# Antibody Fv variants against UPF0125 protein C41B8_12195

The target was UPF0125 protein C41B8_12195 from Salinisphaera.

Target sequence: MSEQPSKRVEVVFALPGRCWRENVSVPVDADAQAVAEASGLAMVCREATGRGPAAYGVYGRKINAADVVGDGQRLELYRPLTVDPRERRRRRTEKT

Starting Fv, numbered sequentially along each chain: VH: QVQLVQSGAEVKKPGSSVKVSCKASGYTFTYDIINWVRQAPGQGLEWMGRVFINQGKTDYAEKFKKRVTITADKSTSTAYMELSSLRSEDTAVYYCARQNTDNAGLAYWGQGTLVTVSS VL: EIVLTQSPDFQSVTPKEKVTITCSANSALDYIYWYQQKPDQSPKLWVHGTSNLASGVPSRFSGSGSGTDFTLTINSLEAEDAATYYCHHVDVGLFTFGGGTKVEIK

Computed backbone of the complex, before any changes:
Amino acid sequence: MSEQPSKRVEVVFALPGRCWRENVSVPVDADAQAVAEASGLAMVCREATGRGPAAYGVYGRKINAADVVGDGQRLELYRPLTVDPRERRRRRTEKT
Amino acid sequence: QVQLVQSGAEVKKPGSSVKVSCKASGYTFTYDIINWVRQAPGQGLEWMGRVFINQGKTDYAEKFKKRVTITADKSTSTAYMELSSLRSEDTAVYYCARQNTDNAGLAYWGQGTLVTVSS
Amino acid sequence: EIVLTQSPDFQSVTPKEKVTITCSANSALDYIYWYQQKPDQSPKLWVHGTSNLASGVPSRFSGSGSGTDFTLTINSLEAEDAATYYCHHVDVGLFTFGGGTKVEIK
């Protein structure tokens, strides 16, 4: 079996007072979603917030989940909005 | 269809070790996370730890941290749980369980492995 | 450390009657899970995200709650619902189960 070309990407995910970083080796054609899953940090996001990442970024710029992340880049996972179940749901429903 | 198939029942003496295997079959997810949960006879569920199959990263419950070693073989999608210094209170059914990729719940469970520790 | 306390430990209920199981946490949680386990079987994921029924779970089941208090309800008990139910919380690398509630047919 020949080795598939690979890249190394740093993945970061942060909440107030908590931060995770992982370096992963993935196929060169891996998109942001695949890189996040390979790092385990997509699961960290689900465990910490109850939902998957709301968005992805590279160097502070939003990218799509299907965008390919470059070798040596840092992929940022953005947390979903924190929702006060009573107040935020009621207020959002009333305005929309 | 994902299935988790565990190694067979074991009878062990106090002070020995046991190693239980858990193989994902049918379809292997590249980024599986396998948890180990035990249940003593007539008792509730007790989480022991987990392993990220792809990275080999582990998290252990504090109660078991000094006695448990969880490992993975990425090429065979197999997780292993080894518990050392066995005591009679370690008699239990040991389950492996895979986390659901959407909701993080333990959606797929192995059939369980009975480990009996007796002199 | 999160502690989940289930109540009651045990219920014997007449068929077709309503079953209510509670799970109380020692601090506020955003969501919880429920598992069903029948004798000599592996647990099954039953509810996730507090109120979302897992695949194949009958609509007579419902989950609800917020903050520290969560409920699993069976609105009309069927014979196949006799089982032990566990609540469960996950934070990153910290998995906590409640002590279980055994439900029997009266």

All structures and binding effects below were computed and would need to be confirmed by experiment.

## 1. VH Q55Y + VL V92I

VH Gln55 in CDR-H2 hydrogen-bonded to the backbone of target Ser39, while VL Val92 in CDR-L3 packed against target Trp20, Val44 and Ala48. The calculation disfavored the pair, and the starting design remained the parent. VH Tyr55 touched target Ala38 and Ser39 without the hydrogen bond, and VL Ile92 additionally reached target Glu47. Neither change could be blamed individually.

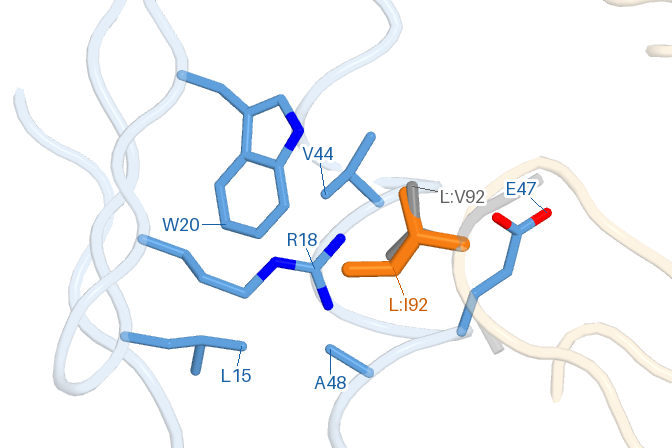
VL V92I near target Trp20, Val44, Glu47 and Ala48, with the old side chain gray, the new one orange and target residues blue. These views use one predicted model apiece and draw its polar contacts as dashes; the text goes by what most predictions agree on, which may be fewer bonds.

## 2. VH N54R + K57Q

In CDR-H2, VH Asn54 and Lys57 only grazed target Ala38 and Glu22, respectively. Predicted affinity decreased. VH Arg54 packed against target Ala38 and hydrogen-bonded to the Ser25 backbone, but VH Gln57 stayed marginal and VH Gln99 lost contact with target Met43. That loss, or removing a positive charge near target Glu22, may have outweighed the new bond.

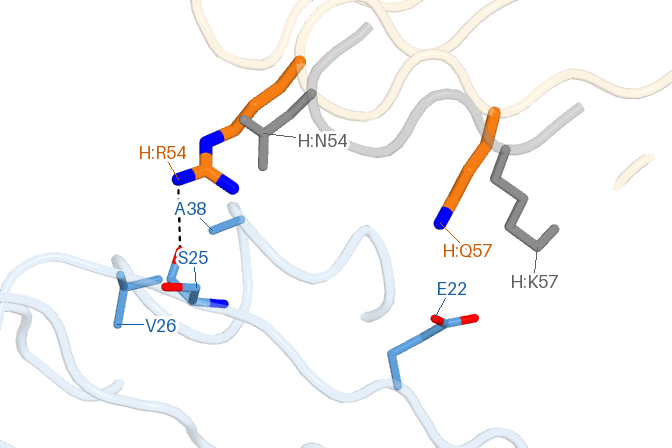
VH N54R + K57Q beside target Glu22, Ser25 and Ala38.

## 3. VH K57A + Q99K

VH Lys57 lay loosely by target Glu22, and VH Gln99 in CDR-H3 touched target Met43 and hydrogen-bonded to Glu47. The modelled interface deteriorated. VH Lys99 formed a salt bridge with target Glu47, and VH Asn54 bonded to the target Ala38 backbone. However, VH Ala57 had no stable contact, and VL Tyr31 lost a bond to the target Arg46 backbone. The salt bridge may not have repaid the cost of shielding a charge from water.

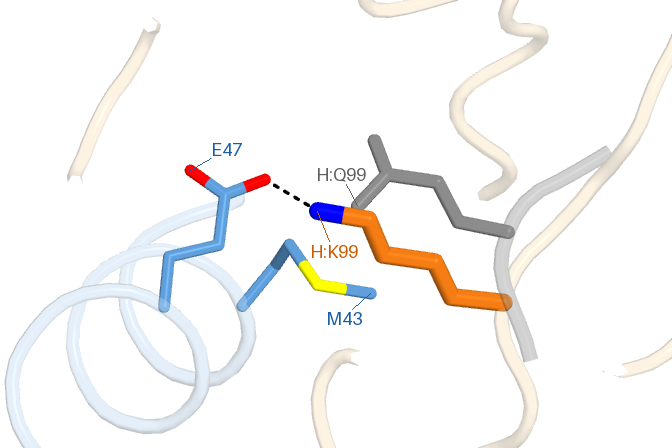
VH Q99K with target Met43 and Glu47.

## 4. VH Q55N

This change shortened the amide side chain bonded to target Ser39. Predicted affinity was essentially unchanged, and the parent was kept. VH Asn55 made no lasting contact, suggesting that the hydrogen bond had contributed little.

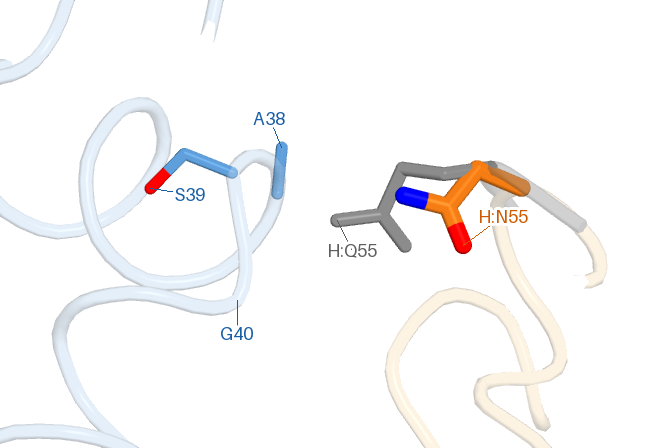
VH Q55N near target Ala38, Ser39 and Gly40.

## 5. VH N100W

VH Asn100 in CDR-H3 made only glancing contact with target Met43. A large predicted loss followed. The variant could not be placed reliably on the target; the indole may have crowded the site or distorted the loop.

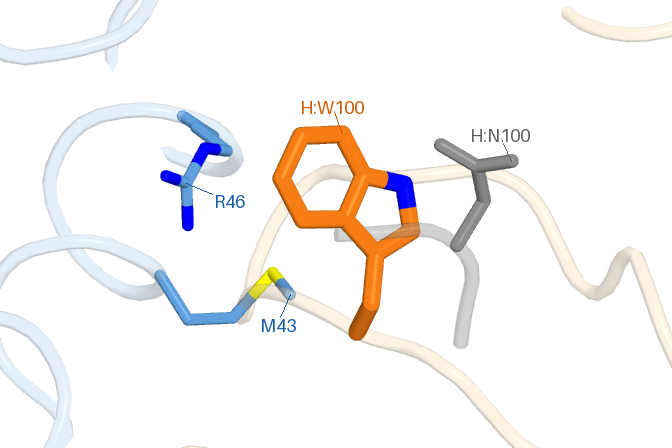
VH N100W laid onto the parent's pose, near target Met43 and Arg46.

## 6. VL V92P

VL Val92 occupied the hydrophobic patch formed by target Trp20, Val44 and Ala48. The modelled interface improved, and this variant became the parent. VL Pro92 kept those contacts and added target Glu47, against which VL Phe95 now also packed. The compact ring probably fitted the patch while restraining CDR-L3.

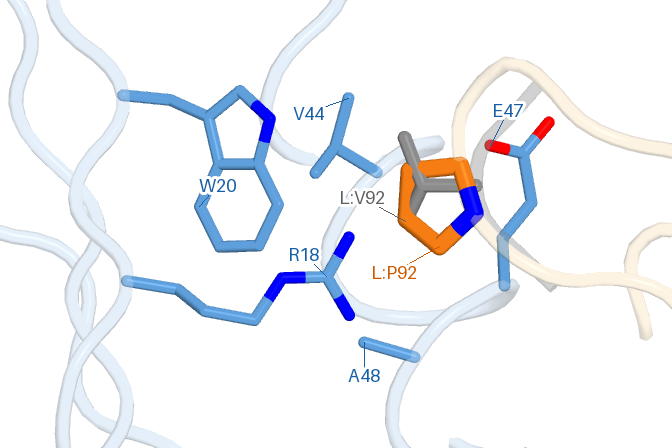
VL V92P against target Trp20, Val44, Glu47 and Ala48.

## 7. VL P92L

Leucine replaced the proline that contacted target Trp20, Val44, Glu47 and Ala48. Predicted affinity decreased sharply. The pose shifted, and VL Leu92 retained only target Trp20 and Ala48. VL Asp91 lost its salt bridge to target Arg18, and VL Phe95 left target Glu47. Hydrophobicity alone was apparently insufficient without the proper shape.

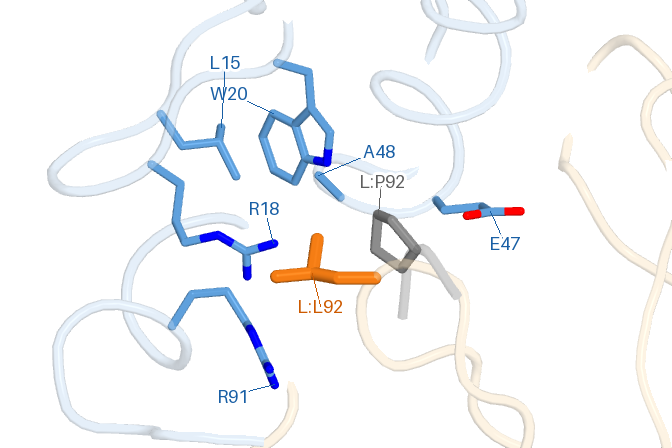
VL P92L near target Arg18, Trp20 and Ala48, with the parent laid onto the new pose.

## 8. VL P92Y

Tyrosine was next placed on the patch that VL Pro92 covered. The result was a predicted loss, though smaller than with leucine. VL Tyr92 kept target Trp20 and Ala48 but exchanged Val44 and Glu47 for Leu15 and Arg18. The VL Gly93 backbone bonded to target Glu47, while VL Phe95 lost contact with it. The larger ring seemingly found neighboring surface at the expense of the original fit.

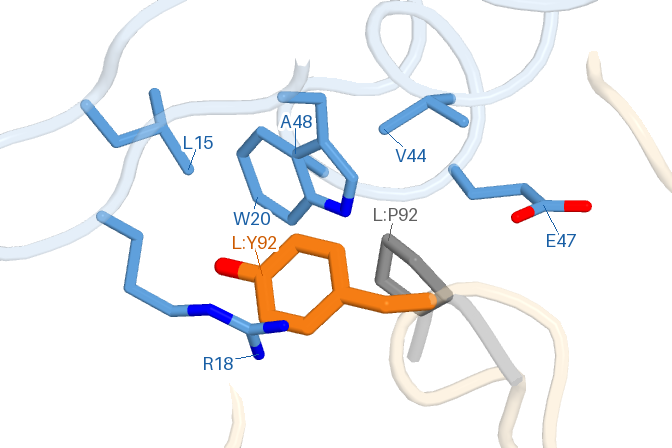
VL P92Y among target Leu15, Arg18, Trp20 and Ala48.

## 9. VH Y31L + N100F

VH Tyr31 in CDR-H1 rested on target Ala38, and VH Asn100 brushed target Met43. The pair was strongly disfavored by the calculation, with no dependable binding pose. The resemblance to round 5 suggested poor tolerance of aromatics at VH 100, although Y31L may have contributed.

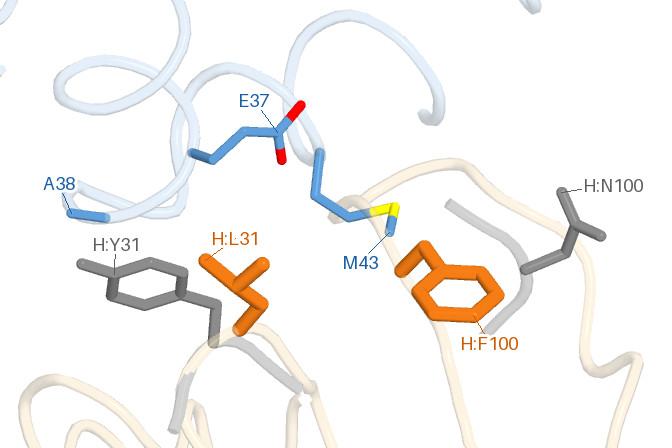
VH Y31L + N100F laid onto the parent's pose, near target Glu37, Ala38 and Met43.

## 10. VL Y31E + P92I

VL Tyr31 in CDR-L1 bonded to the backbone of target Arg46 and Glu47 and touched Thr49 and Gly50; VL Pro92 sat on the Trp20 patch. The modelled interface deteriorated. VL Glu31 merely skimmed target Gly50, whereas VL Ile92 kept proline's partners. The pose moved, separating VL Asp91, VL Phe95 and VH Ala104 from target Arg18, Glu47 and Arg46, respectively. Either a carboxylate near backbone carbonyls or the loss of proline's rigidity could have been responsible.

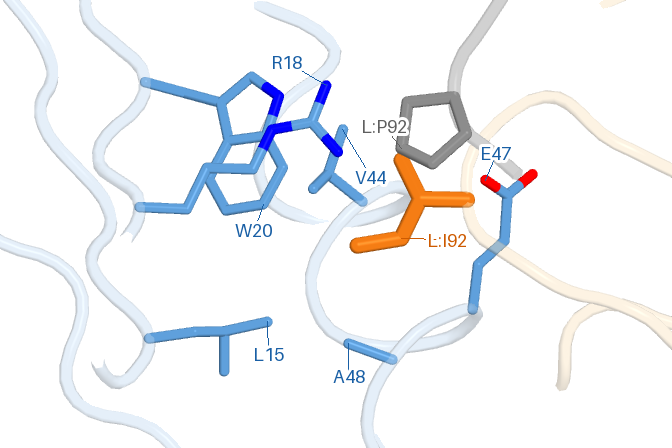
VL P92I with target Arg18, Trp20, Val44 and Ala48.

## 11. VH N54Y

In the current parent, VH Asn54 hydrogen-bonded to the target Ala38 backbone. Predicted affinity increased, and the change was carried forward. VH Tyr54 packed against target Val24, Val26 and Ala38 and bonded to the Ser25 backbone. Its ring probably covered nonpolar surface between strand and helix while its hydroxyl engaged the strand. The lost contacts of VL Tyr31 with target Thr49 and VL Phe95 with target Glu47 appeared dispensable.

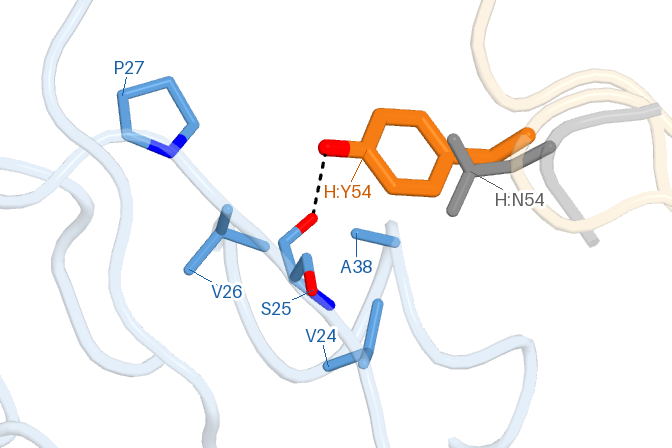
VH N54Y beside target Val24, Ser25, Val26 and Ala38.

## 12. VH I33V + D102E

VH Ile33 in CDR-H1 packed against target Met43, and VH Asp102 in CDR-H3 lightly touched target Arg46. The calculation favored the pair, which gave the new parent. The pose shifted, yet VH Val33 still contacted target Met43, and VH Glu102 only grazed target Arg46 and Gly50. These contacts did not explain the gain, and neither change could be credited alone.

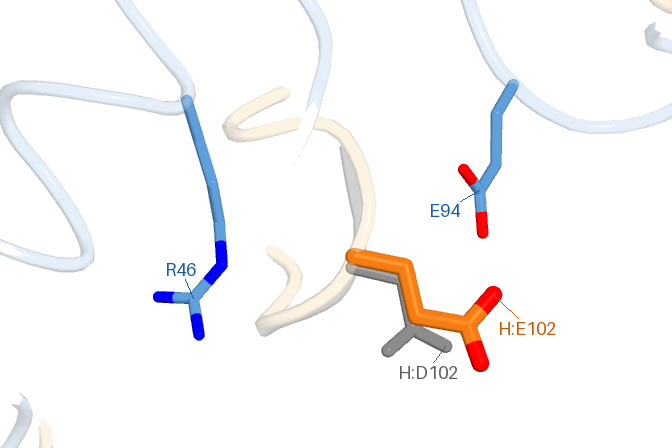
VH D102E near target Arg46 and Glu94.

## 13. VH A104N + VL D30Y

VH Ala104 in CDR-H3 lay against target Arg46 and Glu47, while VL Asp30 in CDR-L1 had no consistent partner. Together the changes produced a predicted loss. VH Asn104 added a bond to the target Arg46 backbone, VL Tyr30 reached target Val83 and Pro85, and VH Gln55 bonded to the target Ser39 backbone. The added contacts left the decline unexplained.

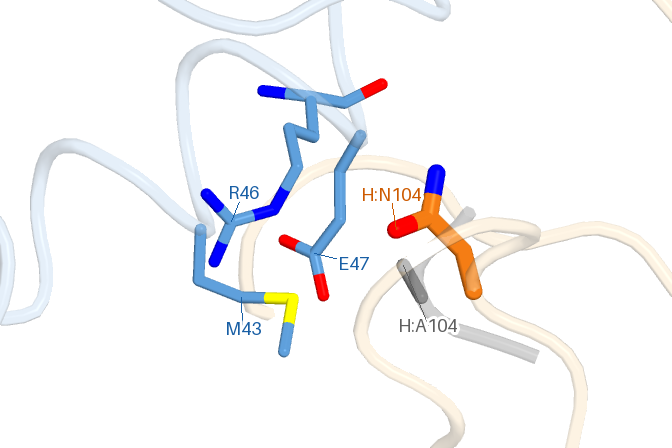
VH A104N with target Met43, Arg46 and Glu47.

## 14. VH A104F

Phenylalanine replaced the small VH Ala104 beside target Arg46 and Glu47. Predicted affinity decreased. VH Phe104 touched target Arg46 and Gly50 but not Glu47. CDR-H2 contacts also rearranged: VH Phe52 gained target Met43, VH Gln55 moved from target Val24 to Ser39, and VH Lys57 lost a salt bridge with target Glu22. Added bulk probably disturbed how the Fv sat on the helix.

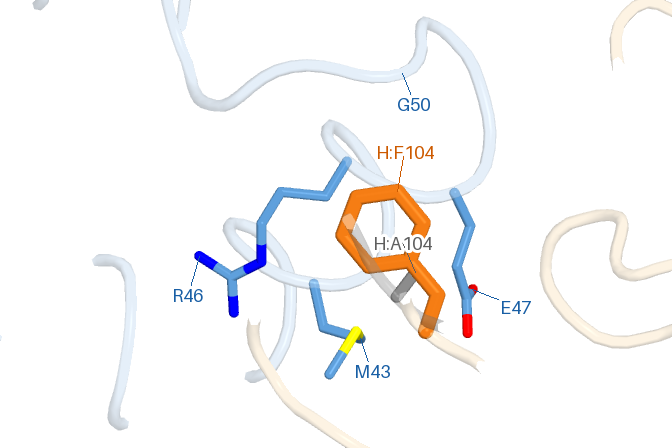
VH A104F near target Arg46, Glu47 and Gly50.

## 15. VL N52P

VL Asn52 in CDR-L2 had no persistent contact with the target. The calculation showed no clear preference, so the parent stood. VL Pro52 likewise made none, consistent with a position outside the interface.

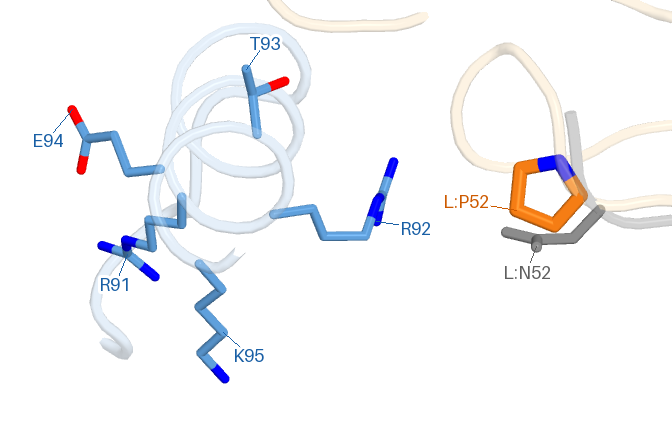
VL N52P with target residues Arg91 through Lys95.

## 16. VH Y54K

VH Tyr54 contacted target Val24, Val26, Ala38 and the Ser25 backbone. Lysine was disfavored by the calculation. It held none of these contacts, and VH Gln55 also left target Val24. A flexible, charged chain seemed poorly suited to this nonpolar surface, in keeping with the arginine-containing pair of round 2.

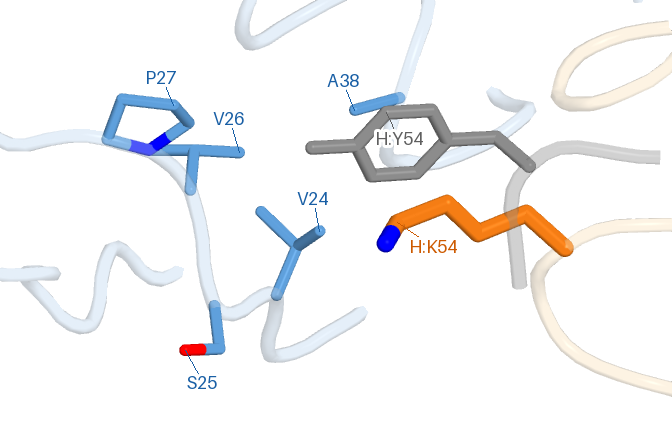
VH Y54K beside target Val24, Ser25, Val26 and Ala38.

## 17. VL Y31L

VL Tyr31 now bonded to the target Glu47 backbone and packed against Gly50. Predicted affinity stayed about level, and tyrosine was retained. VL Leu31 touched target Thr49 instead, so nonpolar packing may have substituted for the hydrogen bond.

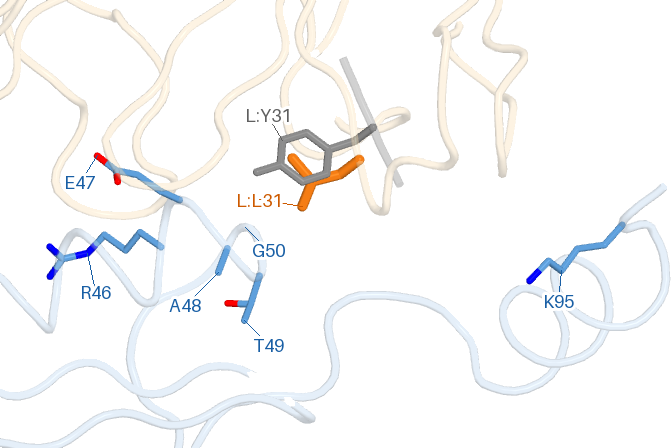
VL Y31L near target Glu47, Thr49 and Gly50.

## Final design and target preferences

The best design came from round 12 and carried VH I33V + N54Y + D102E with VL V92P. Its interface was confidently modelled, and its predicted gain over the start was large.

Final sequence: VH: QVQLVQSGAEVKKPGSSVKVSCKASGYTFTYDVINWVRQAPGQGLEWMGRVFIYQGKTDYAEKFKKRVTITADKSTSTAYMELSSLRSEDTAVYYCARQNTENAGLAYWGQGTLVTVSS VL: EIVLTQSPDFQSVTPKEKVTITCSANSALDYIYWYQQKPDQSPKLWVHGTSNLASGVPSRFSGSGSGTDFTLTINSLEAEDAATYYCHHVDPGLFTFGGGTKVEIK

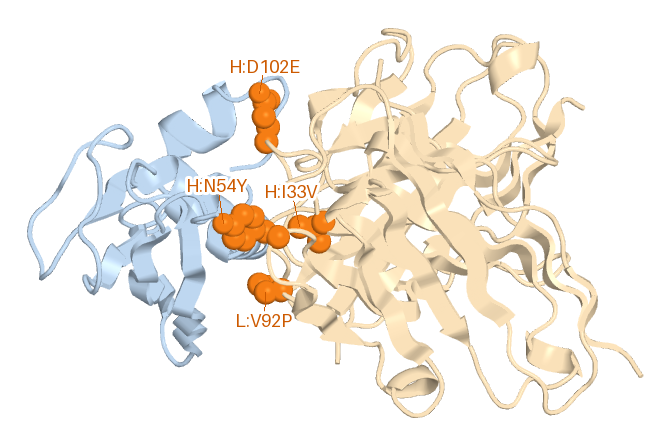
The final complex, with the target pale blue, the binder pale orange and side chains differing from the start as orange spheres.

The predictions favored a close fit to two nonpolar patches: compact proline at VL 92 on target Trp20, Val44 and Ala48, and tyrosine at VH 54 across target Val24, Val26 and Ala38. Target Glu47 was the polar center, engaging VH Arg50, VH Gln99 and VL Tyr31. Salt bridges from VL Asp91 to target Arg18 and from VH Lys57 to target Glu22 completed the charge pairing. VH Tyr31, Val33 and Phe52 supplied further packing around target Ala38, Met43 and Gly40, respectively, though the benefit of Val33 was seen only together with VH Glu102.

Asparagine at VH 55, leucine at VL 31 and proline at VL 52 were tolerated. The calculations argued against large aromatics at VH 100 and 104, leucine or tyrosine at VL 92, and lysine at VH 54. They favored side chains that preserved the surrounding fit, since a new hydrogen bond or salt bridge often came with a predicted loss.